Designing a small binder for a plasmid maintenance system killer protein

An exposed β-strand beside a helix poses a double chemical problem. The strand's backbone offers hydrogen bonds that a partner must win away from water, while the helix mixes small, nonpolar alanines with long, charged lysines. The site considered here has both features and belongs to a plasmid maintenance system killer protein from Micrococcaceae. All structures and outcomes below come from computer models, and none has been checked by experiment.

Target sequence, possibly one domain of the protein: MKVYSTNKKLAKAAASAAEAKKLYGADVGKALGLRIKQLHSARMISDLTGSTGKWAPKKHNLKGMYAAHVTPNYRLLVEFNDDETVANLIDIVDYH

Starting design, an 82-residue minibinder: MKIKAKEKLFKVAAEYFLEQGADNVLIYADDKGKVNFFIDGVLIQLPKSTKIDVETLKEILRKAGLDFDDKIEERFKKYLEQ

Co-folded model of the target and the binder:
């Protein structure tokens, strides 16, 4: 899939592994890089849910919103377009 | 309020850049007010207080090695009138 982000912190981290480590720490930063590579390789959402990262739809997934694990406590939120060709990196959130 | 207006413009710009052939588009304003466009590994940083108009978007596309069509003006018209 094609990937974009306009979230200030997340887009900066996605652009640079060094910034990802600085902004989110080593573990989250490394996992972010792996999820982005996974998104680029996927042709559709089912390629993600059948792979690593525990990709799952958010409750009431009427908006194409999915979450992937980046650590036990943090999730990457991604919004997909209707034809599953574009992934928007929305945020990394603390899962409590 | 400026943040919300910029977020809509950045989303539309990212989507347009992907349509024109980019595979990875990251757009963010830093704490110093510089806007960064990271497009398929090419970083294009705008100076502070640069107004983002259609001519600026065309220049970003050229620097990223992308083309643009004659619909670019209409695509951005309503997002540039903030």
């Amino acid at each position: 899939m094609k990937v974009y982000s306009t979230n200030k912190k997340l887009a900066k981290a996605a652009a640079s592994a060094a910034e990802a480590k600085k902004l989110y720490g080593a573990d989250v930063g490394k996992a972010l890089g792996l999820r982005i590579k996974q998104l680029h390789s996927a042709r559709m959402i089912s390629d993600l849910t059948g792979s690593t990262g525990k990709w799952a739809p958010k409750k009431h997934n009427l908006k194409g919103m999915y979450a992937a694990h980046v650590t036990p406590n943090y999730r990457l939120l991604v919004e997909f377009n209707d034809d599953e060709t574009v992934a928007n990196l929305i945020d990394i959130v603390d899962y409590h | 309020m400026k943040i919300k207006a910029k977020e809509k413009l950045f989303k539309v710009a990212a989507e347009y850049f992907l349509e024109q052939g980019a595979d990875n588009v990251l757009i963010y304003a830093d704490d110093k007010g510089k806007v960064n466009f990271f497009i398929d590994g090419v970083l294009i940083q705008l100076p502070k207080s640069t107004k983002i108009d259609v001519e600026t978007l065309k220049e970003i596309l050229r620097k990223a090695g992308l083309d643009f069509d004659d619909k670019i003006e209409e695509r951005f018209k309503k997002y540039l009138e903030q």

The binder's first strand pairs with the target strand spanning K2 to S5 and also meets the target helix bearing K8, A11, K12, A14 and A15. The binder's first helix covers target Y4 and T6. Each variant is made from the best design so far, called the reference, and compared with it.

Problem. Binder V25, in the first strand, forms backbone hydrogen bonds with target V3 and S5. What does V25S do?

Solution. The variant is predicted to bind much worse, and the model cannot place it reliably on the target. Serine has the same backbone groups, but valine's branched, nonpolar side chain favors a β-strand and probably helps hold this one in shape for pairing. The starting design remains the reference.

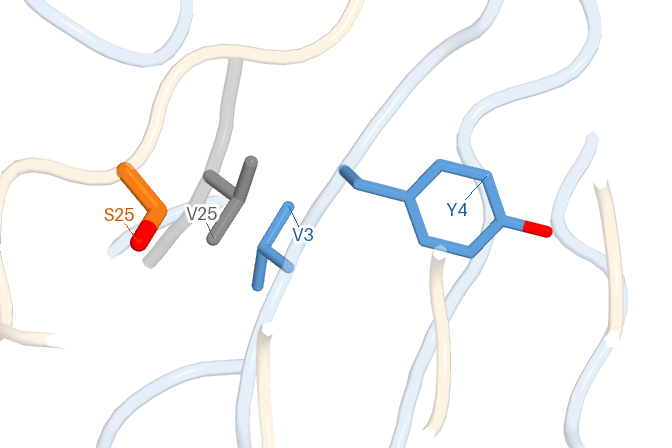
Binder edit V25S near target V3 and Y4, with the old side chain gray, the new one orange and target residues blue. Dashes in these pictures mark polar contacts in a single prediction; some don't hold up in repeat predictions, and the text doesn't count them.

Problem. Like V25, binder I27 pairs through its backbone with target S5, while binder D31, in the following loop, forms a salt bridge with target K8. How does V25T/I27R/D31L fare?

Solution. Predicted binding is much worse, with no dependable placement. Threonine keeps valine's branching but adds polarity, arginine puts a charge in the pairing strand, and leucine cannot form a salt bridge. Any of these could be responsible, and none is kept.

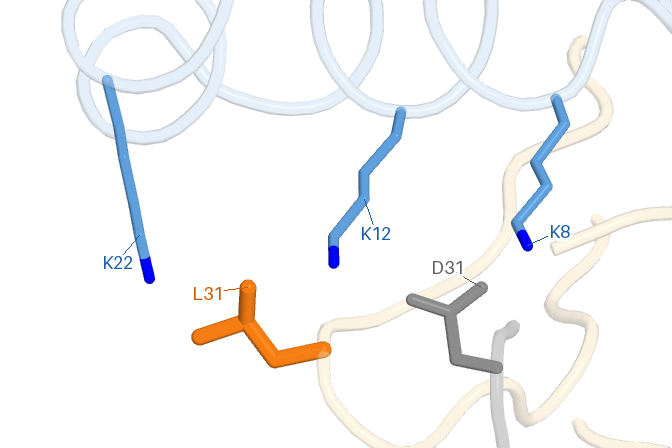
Binder edit D31L, overlaid on the reference pose, with target K8, K12 and K22.

Problem. Binder Y28, in the first strand, lies against target K8, A11 and K12. What follows from Y28V?

Solution. This variant is predicted to bind much worse and is dropped. Valine reaches only target A11, the binder shifts, and the salt bridge from binder D31 to target K8 disappears. A broad ring can rest on the hydrocarbon stems of lysines, and valine seems too small to do so.

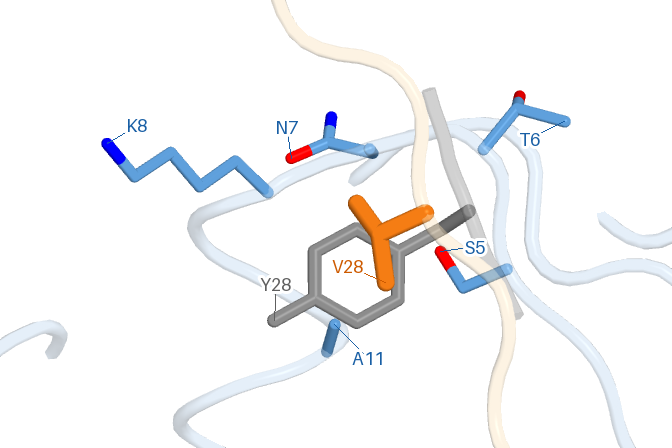
Binder edit Y28V with target S5, T6, N7, K8 and A11, the old binder overlaid on the new pose.

Problem. Binder D23, in a loop, makes a backbone hydrogen bond with target V3, and I27 does so with target S5. Binder L26 touches target S5, A11, A14 and A15. What is the effect of D23E/L26A/I27V?

Solution. The combination is predicted to bind much worse, so the reference stands. Binder E23 and V27 preserve the backbone bonds, E23 adds contact with target K2, and binder E15 gains a hydrogen bond to target Y4. Binder A26, however, touches only target A11. Leaving the alanine patch uncovered is a plausible cause, although the edits are not separated here.

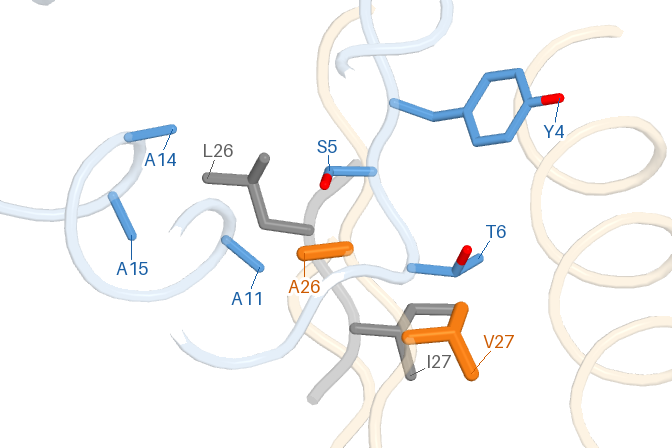
Binder edits L26A and I27V with target Y4, S5, T6, A11, A14 and A15.

Problem. Binder Y28 still rests on target K8, A11 and K12. How does Y28R compare?

Solution. With arginine the design is predicted to bind much worse, and no convincing complex emerges. The edit trades an aromatic ring for a flexible, positive side chain beside target lysines, which probably repel it. Taken with Y28V, this suggests that shape and charge both matter. Tyrosine stays.

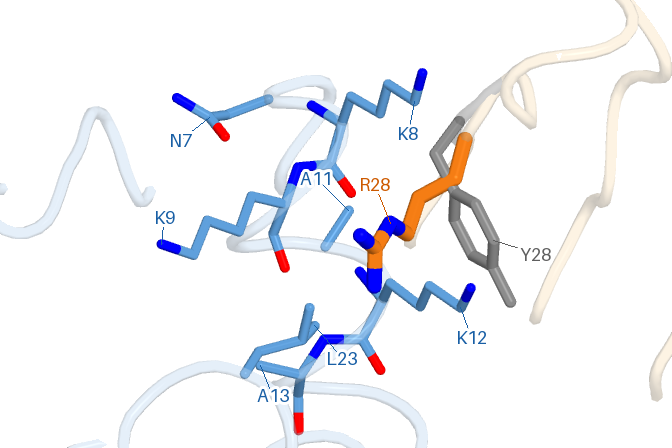
Binder edit Y28R, overlaid on the reference pose, with target residues including K8, K9, A11 and K12.

Problem. Binder A14, in the first helix, touches target Y4, while binder L26 and Y28 cover the target helix from K8 to A15. What happens with A14P/L26K/Y28F?

Solution. The model finds no trustworthy placement and predicts much worse binding. Proline tends to break a helix, and lysine would bring a charge onto the nonpolar alanine patch. Either could hide the effect of the milder Y28F. All three edits are discarded.

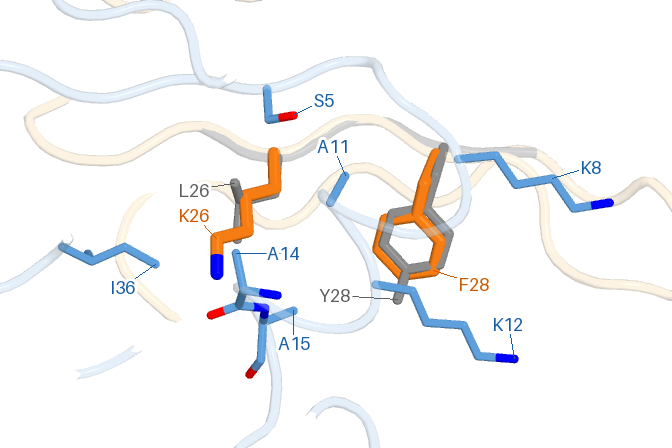
Binder edits L26K and Y28F, overlaid on the reference pose, with target residues including K8, A11, K12, A14 and A15.

Problem. Binder L26 sits where the target's strand and helix meet, against S5, A11, A14 and A15. What does L26F change?

Solution. The variant is predicted to bind better and becomes the reference. Phenylalanine keeps leucine's contacts and extends them to target V3 and Y4. Hydrogen bonds also appear from binder E15 to target Y4 and from binder N24 to target H40. The target's short alanine side chains apparently leave a hollow that the ring fills more completely.

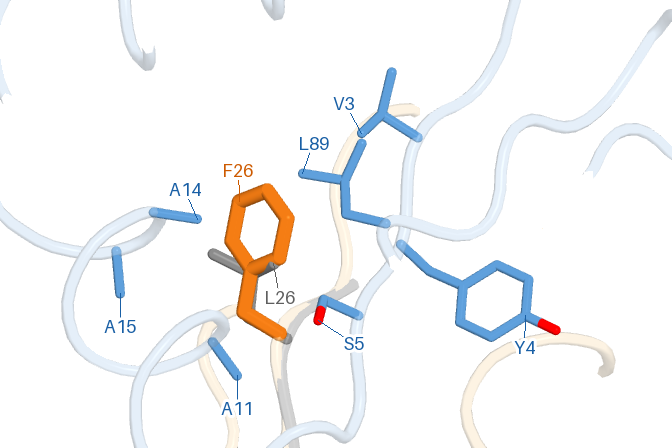
Binder edit L26F with target V3, Y4, S5, A11, A14, A15 and L89.

Problem. Binder Q20, in the first helix, has no lasting contact with the target. Does Q20A make a difference?

Solution. It is predicted to bind worse, and glutamine is retained. Alanine makes no lasting contact either, so the interface does not explain the result.

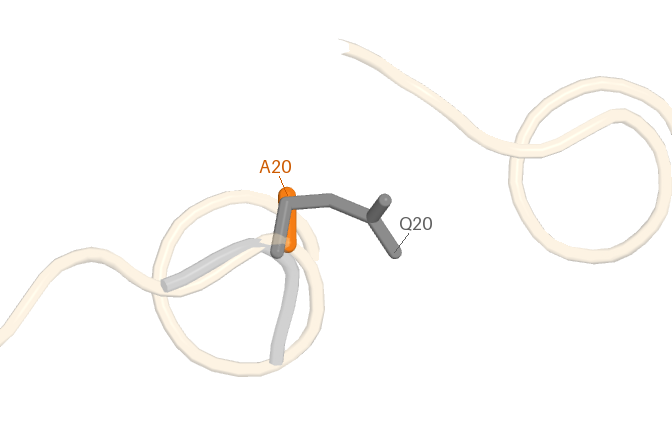
Binder edit Q20A, with no target residue near enough to be drawn.

Problem. Binder Y28 contacts target K8, A11 and K12, whereas F68 in a loop and F76 in the binder's third helix make no regular contact. Where does Y28W/F68V/F76Y leave the design?

Solution. Predicted binding is about the same, and the reference does not change. Tryptophan keeps tyrosine's contacts and also reaches target A15, while binder V68 and Y76 stay off the target. The larger ring may be neutral, or the other edits may cancel a benefit.

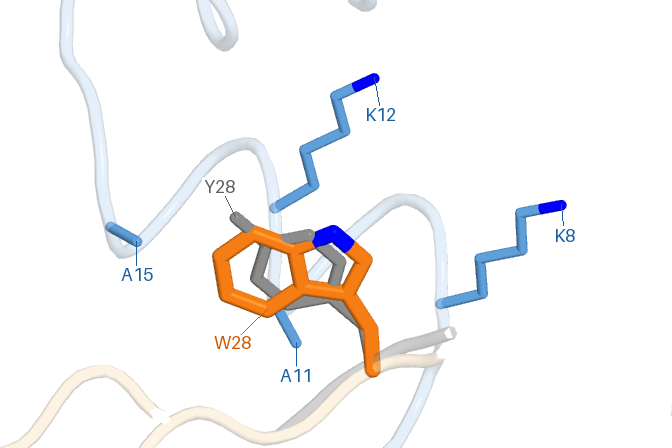
Binder edit Y28W with target K8, A11, K12 and A15.

Problem. Binder K6, in the first helix, has no persistent target contact. Binder Y28 lies on target K8, A11 and K12, and its neighbor A29 grazes target K8. How does K6R/Y28W/A29M perform?

Solution. This set is predicted to bind better, and all three edits enter the reference. Binder W28 again extends to target A15, while R6 stays clear and M29 only grazes target K8. Wider coverage of the helix is the visible change, but the previous variant had it without a gain, so tryptophan alone cannot be credited.

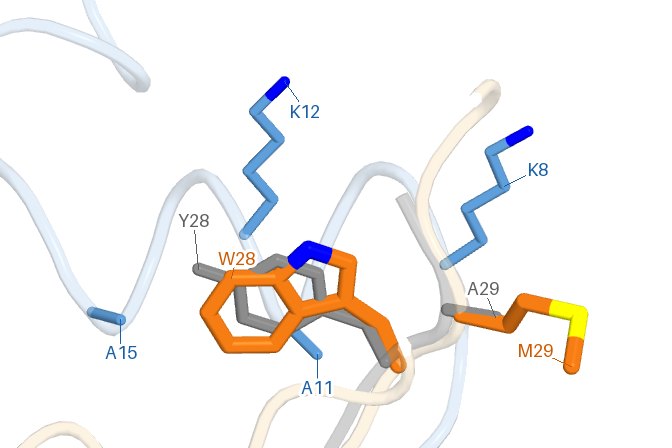
Binder edits Y28W and A29M with target K8, A11, K12 and A15.

Problem. Binder I3 and E7 in the first helix, and V54 in the second, all lack stable contact with the target. What comes of I3E/E7Q/V54L?

Solution. The result is predicted to bind better and takes over as the reference. Binder Q7 hydrogen-bonds to both the side chain and the backbone of target T6, while binder E3 and L54 make no lasting contact. Glutamine's amide can donate hydrogen bonds as well as accept them, unlike a charged glutamate. That may explain the gain, though the other edits could contribute through the binder's fold.

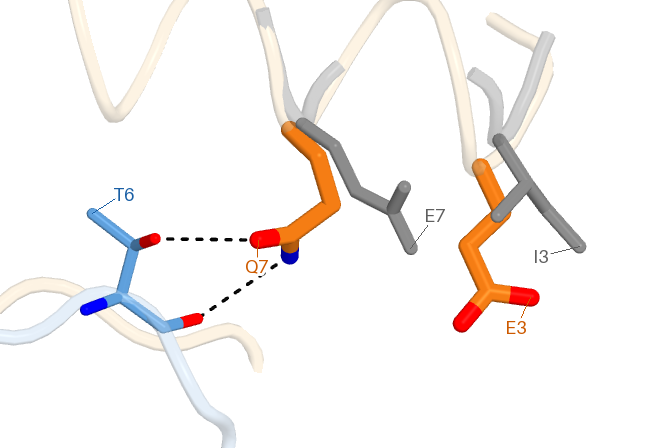
Binder edits E7Q and I3E with target T6.

Problem. In the binder's first helix, E15 touches and hydrogen-bonds to target Y4. Binder L18 nestles against target K2, Y4 and V86, with a backbone hydrogen bond to K2, and binder M29 brushes target K8. What does E15R/L18M/M29F do?

Solution. It is predicted to bind much worse and is set aside. Binder M18 and F29 reproduce the old contacts, but R15 lets go of target Y4, as does binder K11. Binder Q7 gains packing against target T6 and binder D23 a salt bridge with target K2, evidently without compensating. The loosened hold on Y4 points tentatively to the charge reversal at binder position 15.

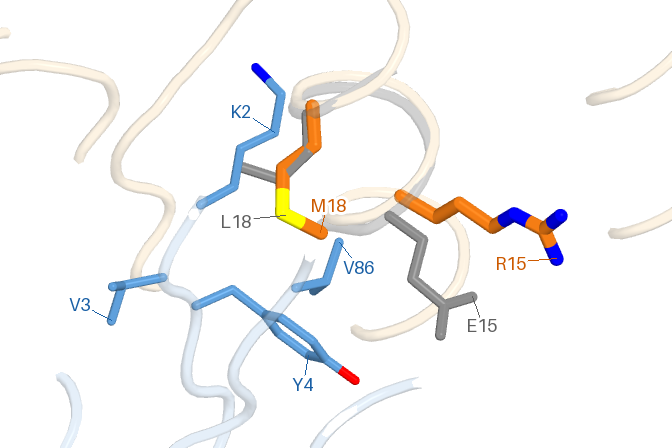
Binder edits L18M and E15R with target K2, V3, Y4 and V86.

Problem. Binder F10, in the first helix, leans on target T6. Binder A22, in a loop, has a backbone hydrogen bond to target K2, and binder M29 skims target K8. What is expected of F10I/A22V/M29W?

Solution. Worse binding is predicted, so the edits are not adopted. Binder I10 still meets target T6 and W29 still skims target K8, but V22 loses the hydrogen bond and hardly reaches target K2. A branched side chain may suit this loop poorly, although the other edits may share the cost.

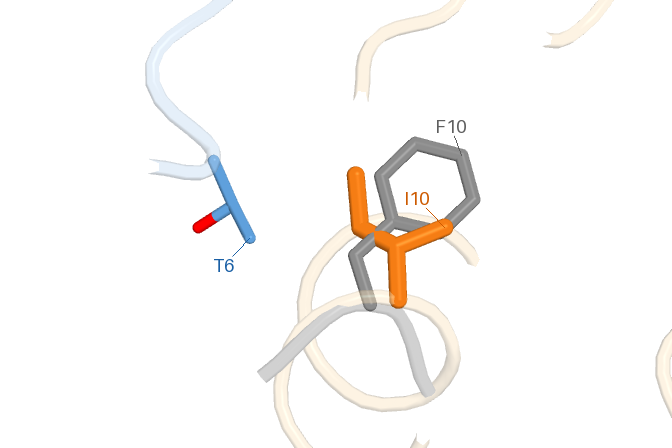
Binder edit F10I with target T6.

Problem. Binder L18 contacts target K2, Y4 and V86. Binder N24, in the first strand, hydrogen-bonds to target H40, and V25 pairs with target V3 and S5. How does L18D/N24Q/V25N turn out?

Solution. The variant is predicted to bind much worse, has no reliable position on the target, and is dropped. Aspartate puts a charge into a largely nonpolar contact, and asparagine favors strands less than valine does. The individual effects are unresolved, but serine, threonine and asparagine at binder position 25 all occur in variants without a reliable complex.

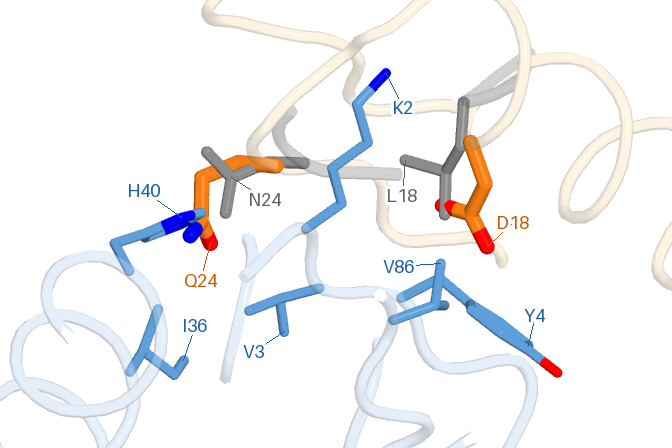
Binder edits N24Q and L18D, overlaid on the reference pose, with target K2, V3, Y4, I36, H40 and V86.

Problem. Binder N24 hydrogen-bonds to target H40, and F26 spans the target's V3 to S5 segment and alanine patch. Binder E59, in the second helix, has no regular target contact. What about N24A/F26Y/E59M?

Solution. The design is predicted to bind about as well as the reference, which stays in place. Binder Y26 keeps phenylalanine's contacts, A24 only brushes target V3 and H40, and M59 remains away. Binder Q7 loses its bond to the backbone of target T6. Either aromatic ring seems to fit, and the lost hydrogen bonds appear dispensable in this combination.

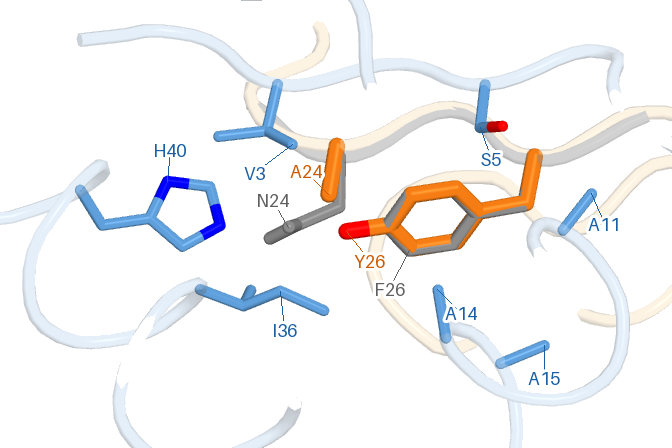
Binder edits F26Y and N24A with target residues including V3, S5, A11, A14, A15 and H40.

Problem. Binder D23 bonds through its backbone to target V3. What does D23E do alone?

Solution. The prediction shows essentially no change in binding, and aspartate stays. Glutamate preserves that bond and reaches target K2, while binder A22 loses its backbone bond to K2, perhaps an even trade. This tolerance, though seen in a later reference, adds to the suspicion that L26A hurt the D23E/L26A/I27V variant.

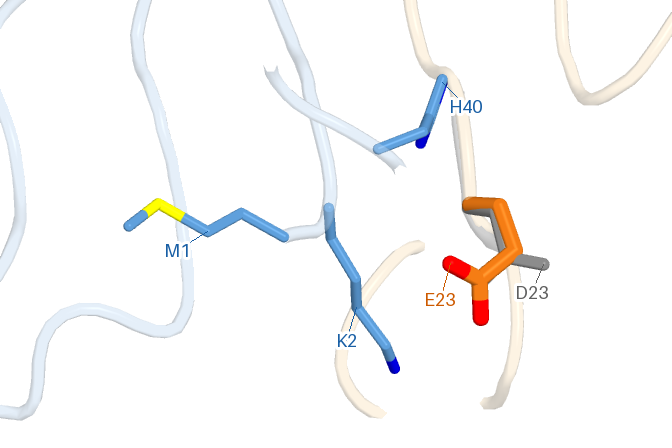
Binder edit D23E with target M1, K2 and H40.

Problem. Binder F38, in the second strand, rests against target A15. How does F38W affect the complex?

Solution. It is predicted to bind about equally well and is not carried forward. Tryptophan keeps the contact and adds a hydrogen bond to the backbone of target A15. Such a bond may gain little if it merely replaces one with water.

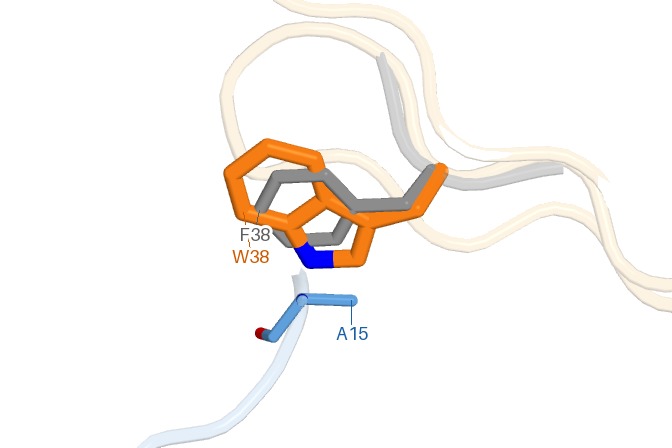
Binder edit F38W with target A15.

The best design overall carries I3E/K6R/E7Q/L26F/Y28W/A29M/V54L. It is predicted to bind much better than the starting design, and its interface is modelled with confidence.

Final sequence: MKEKARQKLFKVAAEYFLEQGADNVFIWMDDKGKVNFFIDGVLIQLPKSTKIDLETLKEILRKAGLDFDDKIEERFKKYLEQ

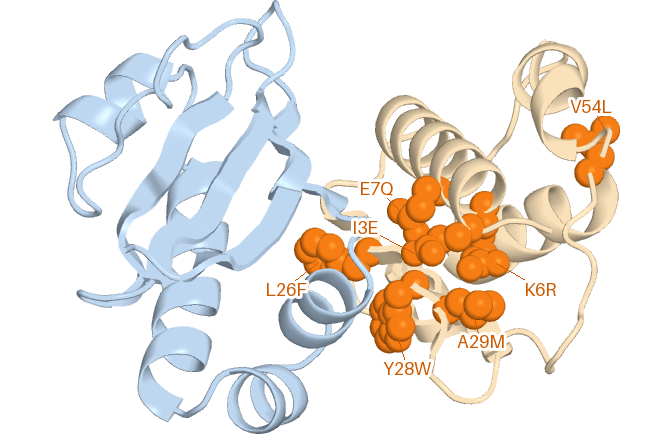
The whole final complex, with the target pale blue, the binder pale orange and side chains that differ from the start as orange spheres.

For this target, the predictions favor a binder that pairs through its backbone at positions 23, 25 and 27 with target V3 and S5, keeping a nonpolar, strand-forming valine at 25. They favor phenylalanine, or possibly tyrosine, at 26 to fill the space between the target's strand and alanine patch, and tryptophan or tyrosine at 28 to lie against target K8 and K12. In support, the best design has binder D31 beside target K8, an aromatic residue at 38 on target A15, E15 and a nonpolar residue at 18 around target Y4, and Q7 at target T6.

The predictions disfavor polar residues at binder position 25 and small or positive ones at 28. Less certainly, because the edits come in groups, they also disfavor small or charged residues at 26, proline at 14, arginine at 15 and aspartate at 18. An extra hydrogen bond does not ensure better predicted binding, and a residue off the interface, such as binder Q20, is not always free to change.